# A minibinder against algal profilin

The target was profilin from core chlorophytes.

Target sequence: MSGQSGAIAEAAKASLKDAAKFLFFNEQGTVLASNFTVEPAELKPLQALFNDRDDAIKHGIIVLGTRYEVHRHHPPLVYGRQMGGVPEESEGCAVCKVDTGLGGQPCYGLITYQMPNISARMVPLLQKFCQENLEA

Starting binder sequence: MIIYRRFRSRRAAERLLRRLLRRFGISESDLTIFDDNEIYFQAPGGIELFVRKDENGDYVLTLEAEEE

This is the structural model for those sequences.
């Protein structure tokens, strides 16, 4: 358990070095790796992003109290951007679901990224990371 | 570059969409249309363009492009 979490964290630091935040967790709410202090109450809402498109868009992606407006909902990917400020200062957020992940259960990957890192570059990197490190 | 615009009508959002397609040399035939409320485009080189209907019935256009 702890050795696997350490390996996932090290891989994320290498492959997702341009991400400001990363978080990987499973359907049971176990944090597999993260580079920030996770708010446990936010994990179930993050999992629920994949239940219904309209609900996900209504509620948004919430990480440490920051709301990111969902711009694209196309499983296994849900992602968007923090709005309401200067666009060049906005932070992006992407979430990827692995239906059959480690331990035979769903797993989730999340990153945030600041300009100049845009979704077109960062989202494919997250998806590749999840495929390589979280699939069973 | 990030563009974020909100419109009351689909027609207004489509006017900006067409202007951006022309600016970036994107053909309308290259767009992926998921339904009446969502248009998506992504190209190699770091451009993503979305139009979607939000929870209030407004149309939101978002473009993310790498500066060159």

All structures and changes in binding described here came from computational prediction, and none was measured.

## The binder's sheet and a nearby loop

The first round combined Y4E+R52K+A65E and was predicted to destabilize the complex greatly. In the starting design, which served as the parent, Y4 hydrogen-bonded to target E69 and lay against target M83. Binder R52 formed a salt bridge with the same glutamate, while A65 only grazed target I118. The variant could not be placed reliably on profilin, and no single swap could be blamed.

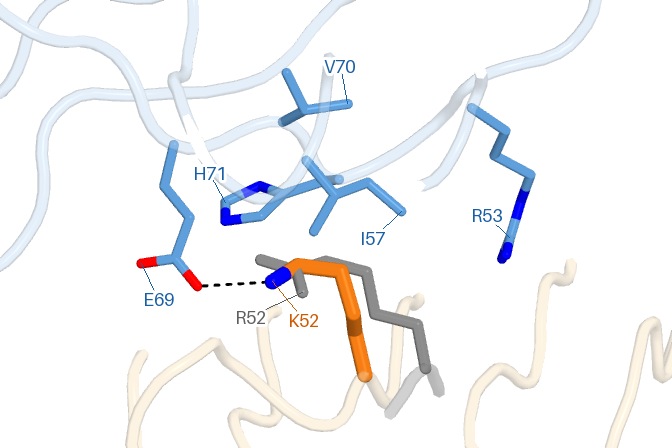
R52K near target E69, V70 and H71, with the old side chain in gray, the new one in orange and target residues in blue. Each close-up shows one of several predicted models, with close polar atoms joined by dashes; the text follows the consensus of the predictions, so the two can differ.

E55G left the predicted stability about the same. Neither glutamate nor glycine made a lasting contact with profilin from this binder loop, and the parent was kept.

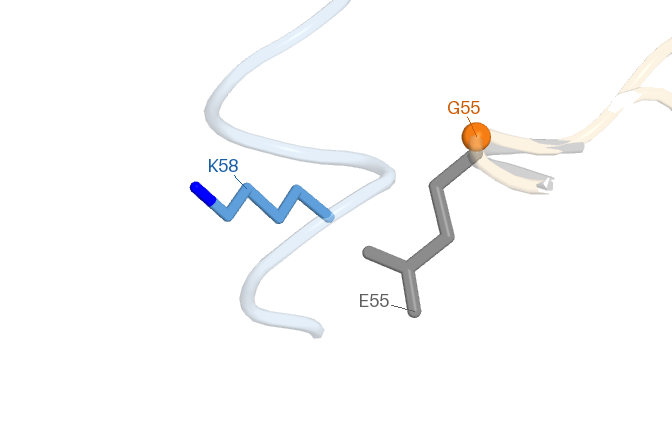
E55G beside target K58.

The calculation disfavored E64R. On the binder's fifth strand, E64 had formed a salt bridge with target R81, rested against target I118 and hydrogen-bonded to the backbone and side chain of target S119. Arginine probably suited this site poorly because it brought a positive charge toward another and could not accept those hydrogen bonds, although its own placement was uncertain.

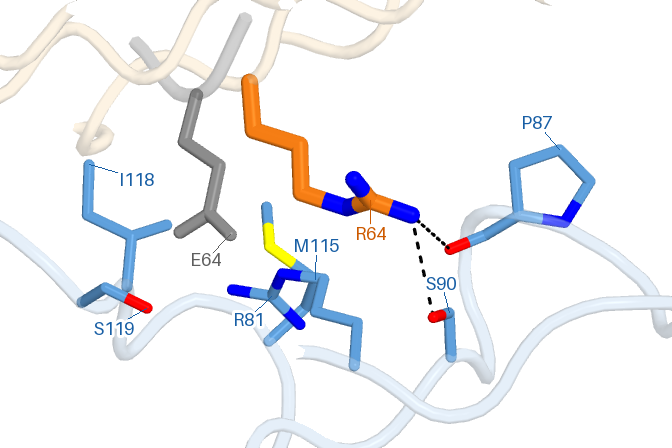
E64R among target R81, I118 and S119.

I2V+R52E+A65W was predicted to destabilize the complex. Binder I2 had nestled against target R81, P87 and M115, and valine offered less surface for that packing. Glutamate at binder position 52 risked repelling target E69, and tryptophan added bulk near target I118. Without a dependable model of the bound variant, these possibilities remained unresolved.

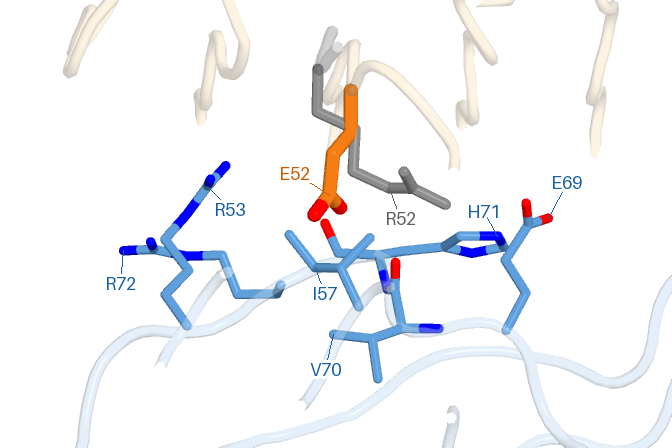
R52E near target I57, E69 and H71.

The next round, I2S+E48D+F50Q, was disfavored by the calculation. In the parent, E48 hydrogen-bonded to target Y79, and F50 lay against target H71 and R72. The swaps shortened the acid and made the hydrophobic residues at binder positions 2 and 50 polar. Lost packing was a plausible cause, but no clear binding arrangement emerged to confirm it.

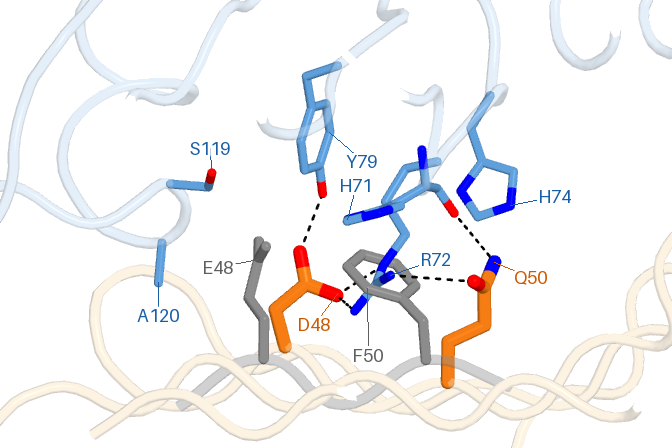
E48D+F50Q with target H71, R72 and Y79.

## The first strand and the helix

Reversing a charge with R6E made little difference to the calculation. Binder R6 had formed a salt bridge with target E69, whereas the new glutamate sat near that residue with a like charge. The contacts did not explain why this was tolerated, and the swap was not kept.

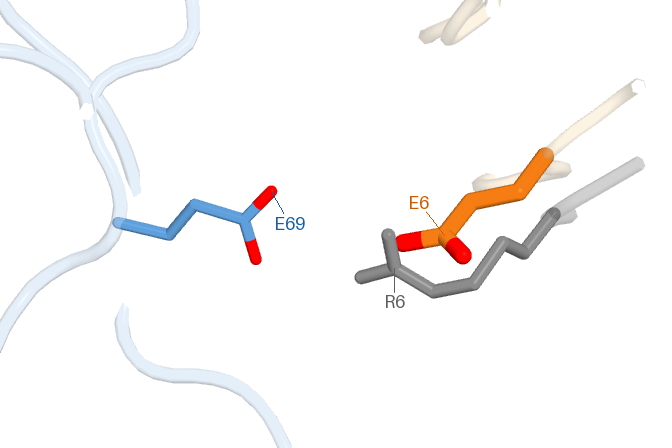
R6E beside target E69.

L16F was neither favored nor disfavored. This position in the binder's helix had no persistent contact with profilin as leucine or as phenylalanine, so the added ring offered the interface nothing directly. The starting design remained the parent.

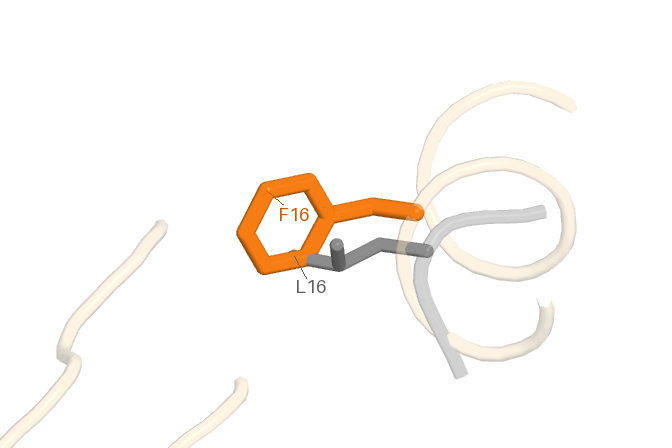
L16F, with no target residue near enough to be shown.

Y4Q was predicted to stabilize the complex greatly. Tyrosine had hydrogen-bonded to target E69 and lain against target E69 and M83. Glutamine kept the methionine contact, reached target P87 and hydrogen-bonded to the backbone of target Q82. Elsewhere, binder T62 gained packing with target M83, while binder F34 lost touch with target H74. The slimmer, flexible amide seemed to fit this profilin loop better than the ring had, and the variant became the parent.

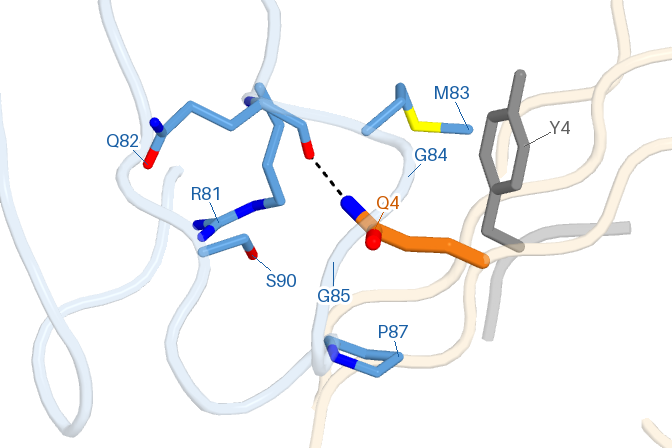
Y4Q with target Q82, M83 and P87.

## Acidic side chains facing target arginines

The calculation strongly disfavored E64S, and the variant had no well-defined position on the target. Serine lacked both the charge to pair with target R81 and the length with which glutamate had reached target I118 and S119. Together with E64R, this suggested that the site called for a carboxylate, and that merely avoiding a positive charge was not enough.

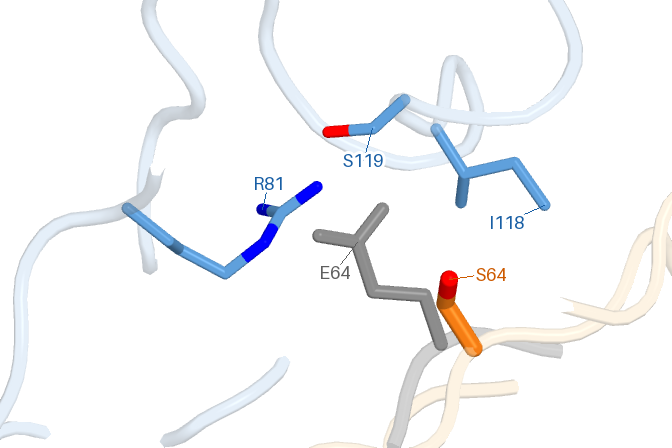
E64S with target R81, I118 and S119.

With E38A, the complex was predicted to lose stability. From the binder's third strand, E38 had formed a salt bridge with R53 in a target helix, whereas alanine made no sustained contact. Loss of the ion pair was the simplest explanation, and the glutamate stayed.

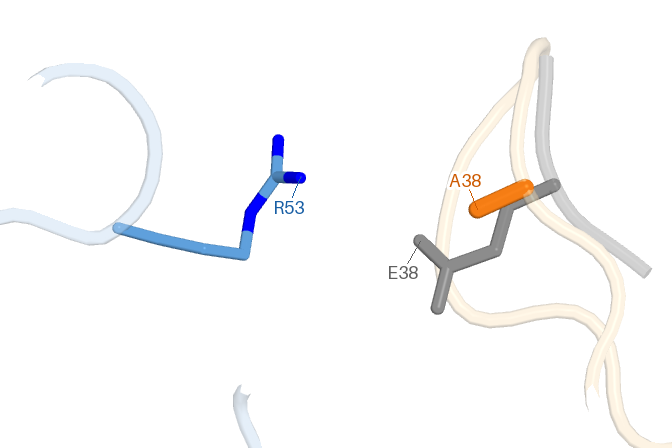
E38A beside target R53.

## The binder's amino terminus

M1K+I2K+Q4Y was predicted to destabilize the complex severely, leaving its geometry uncertain. Binder M1 had only brushed target E88 and M115, but I2 had fitted against both, as well as target R81 and P87. A lysine there may have been repelled by the arginine. However, this round also undid the favored swap at binder position 4, so the lysines could not be assigned the loss.

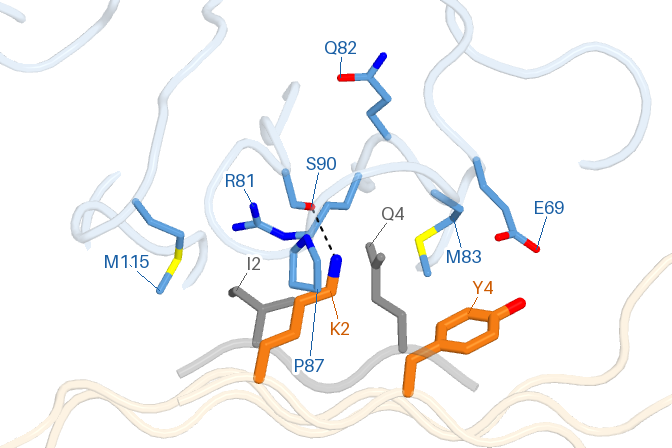
I2K+Q4Y near target R81, Q82, M83 and P87.

M1N+I2K+E64Q was heavily disfavored and gave no trustworthy bound structure. Binder I2 and E64 had both contacted target R81. Making the first positive and the second neutral would have removed a salt bridge and invited repulsion, although the share of each swap was unknown.

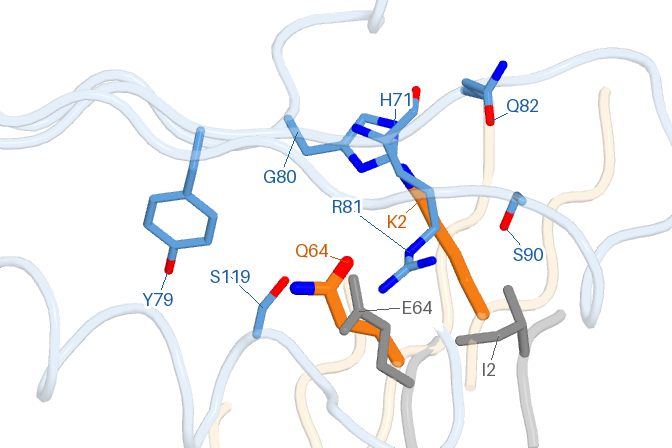
I2K+E64Q, with the variant overlaid on the parent's pose, near target R81, S90 and S119.

On its own, I2E was predicted to cause a large destabilization. Yet the glutamate still lay against target R81, P87 and M115, and it added a salt bridge to target R81 and a hydrogen bond to target S90. Binder Q4 and V60 gained contacts too. These gains did not account for the outcome. One possibility was that stripping water from a charged group, in a site suited to isoleucine, cost more than the new bonds repaid. The parent kept I2.

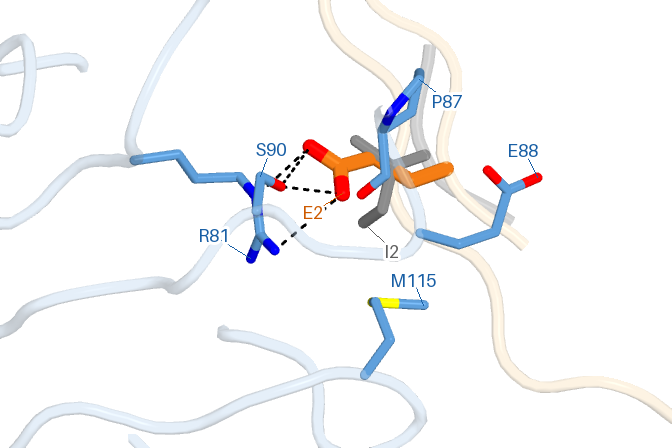
I2E among target R81, P87, S90 and M115.

## The surface around target E69 and H71

The calculation favored R52I. Arginine had touched target I57, paired with target E69 and hydrogen-bonded to the backbone of target V70. Isoleucine gave up the polar bonds and settled against target I57 and H71, while binder E48 lost its packing with target Y79. A compact hydrophobic contact apparently served better here than a salt bridge made by a long, flexible side chain. R52I joined Y4Q in the new parent.

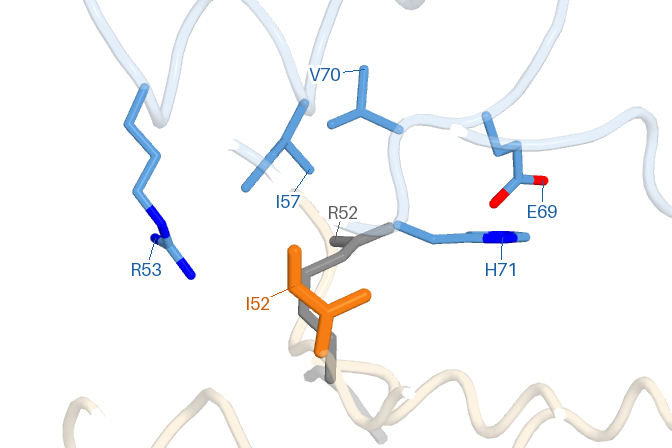
R52I with target I57, E69, V70 and H71.

Predicted stability hardly moved with F50V. Valine retained the packing against target H71 and R72 but no longer reached target Y79. Binder E38 gained contacts with target R72 and H74, whereas binder E48 lost packing against target S119 and A120, and binder I52 against target I57. The gains and losses may have cancelled, and the parent retained F50.

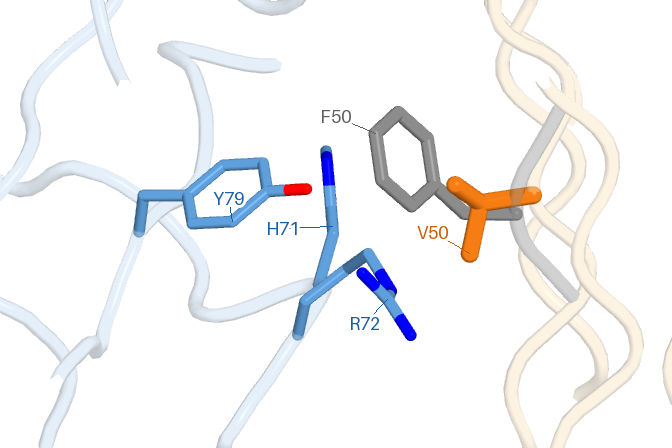
F50V with target H71, R72 and Y79.

D54N was essentially neutral in the calculation. Binder D54 had placed a negative charge near target E69, and asparagine only skimmed target I57 and E69. Any repulsion that the swap relieved was probably weak, and it was not carried forward.

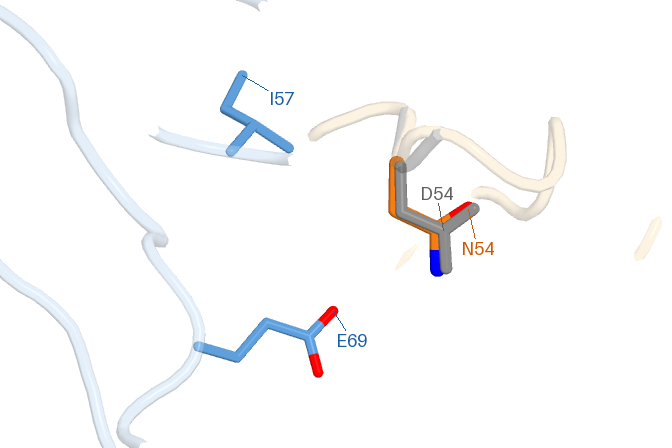
D54N near target I57 and E69.

R6D was predicted to destabilize the complex. The salt bridge with target E69 disappeared and aspartate found no regular partner, although binder E55 gained an ion pair with target R67. Since R6E had been tolerated, the lost bridge alone was an incomplete explanation. Aspartate's shorter reach or poorer fit in a strand may have mattered, as may the fact that this parent no longer had R52 to pair with target E69.

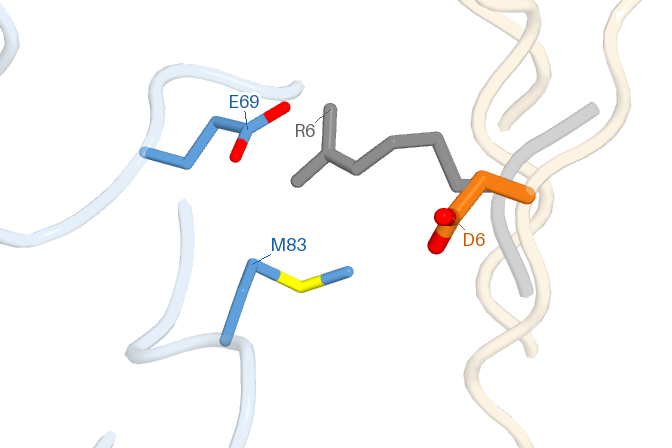
R6D near target E69 and M83.

## The binder's body and the rim of the interface

L16A+T32Q+L61V was favored by the calculation, and all three swaps passed into the parent. Binder positions 16 and 61 had no consistent contact with profilin before or after, and the new Q32 merely grazed target R72. The contacts offered no clear explanation. Smaller side chains might have adjusted the binder's own packing, but no swap could be credited individually.

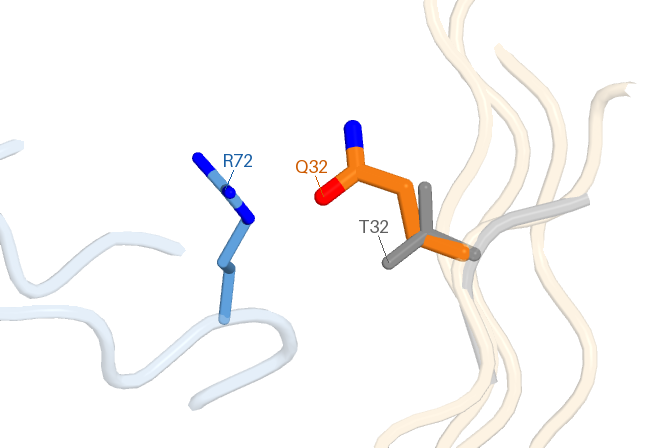
T32Q beside target R72.

The calculation disfavored V60I. Valine had lightly touched target E69, H71 and M83. The larger isoleucine pressed against target E69 and M83, while binder T62 lost its packing with that methionine. The extra bulk may have displaced a more useful contact, and the swap was dropped.

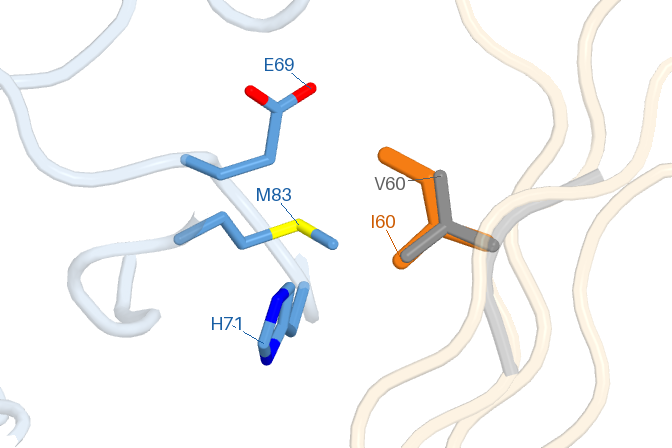
V60I with target E69, H71 and M83.

## The interface as a whole

The best design carried Y4Q+L16A+T32Q+R52I+L61V. It was predicted to form a far more stable complex than the starting binder, with a confidently modelled interface.

Final binder sequence: MIIQRRFRSRRAAERALRRLLRRFGISESDLQIFDDNEIYFQAPGGIELFVIKDENGDYVVTLEAEEE

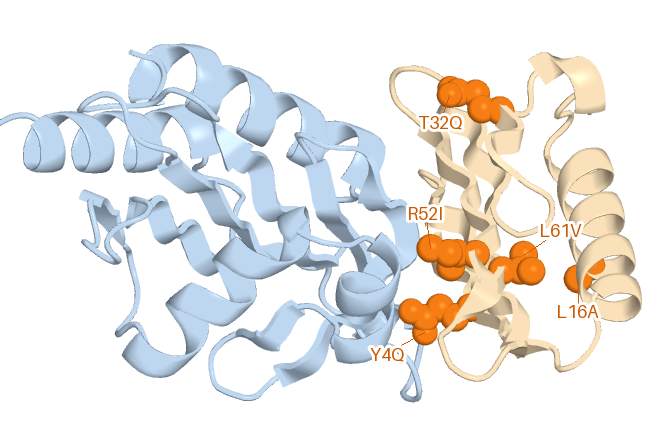
The final complex, with profilin in pale blue, the binder in pale orange and side chains that differ from the start as orange spheres.

The predictions favored a binder sheet that matched each patch of profilin with its own chemistry. On the first strand, they preferred hydrophobic isoleucine at position 2, against target R81, P87 and M115, and glutamine at position 4, bonded to the backbone of target Q82. They favored glutamate at binder position 64, facing target R81 and S119, and at binder position 38, facing target R53. Against target I57 and H71, binder position 52 did better as isoleucine than as arginine. Binder position 50 accepted either phenylalanine or valine, while binder Y40, E48 and T62 supplied contacts that were never tested alone.

The predictions argued against removing the acids at binder positions 38 and 64, and against glutamate at position 2, aspartate at position 6 or added bulk at position 60. Lysine at binder position 2 appeared only in strongly disfavored combinations. Salt bridges were an unreliable guide on their own: I2E gained one and was strongly disfavored, whereas R52I gave one up and was predicted to stabilize the complex.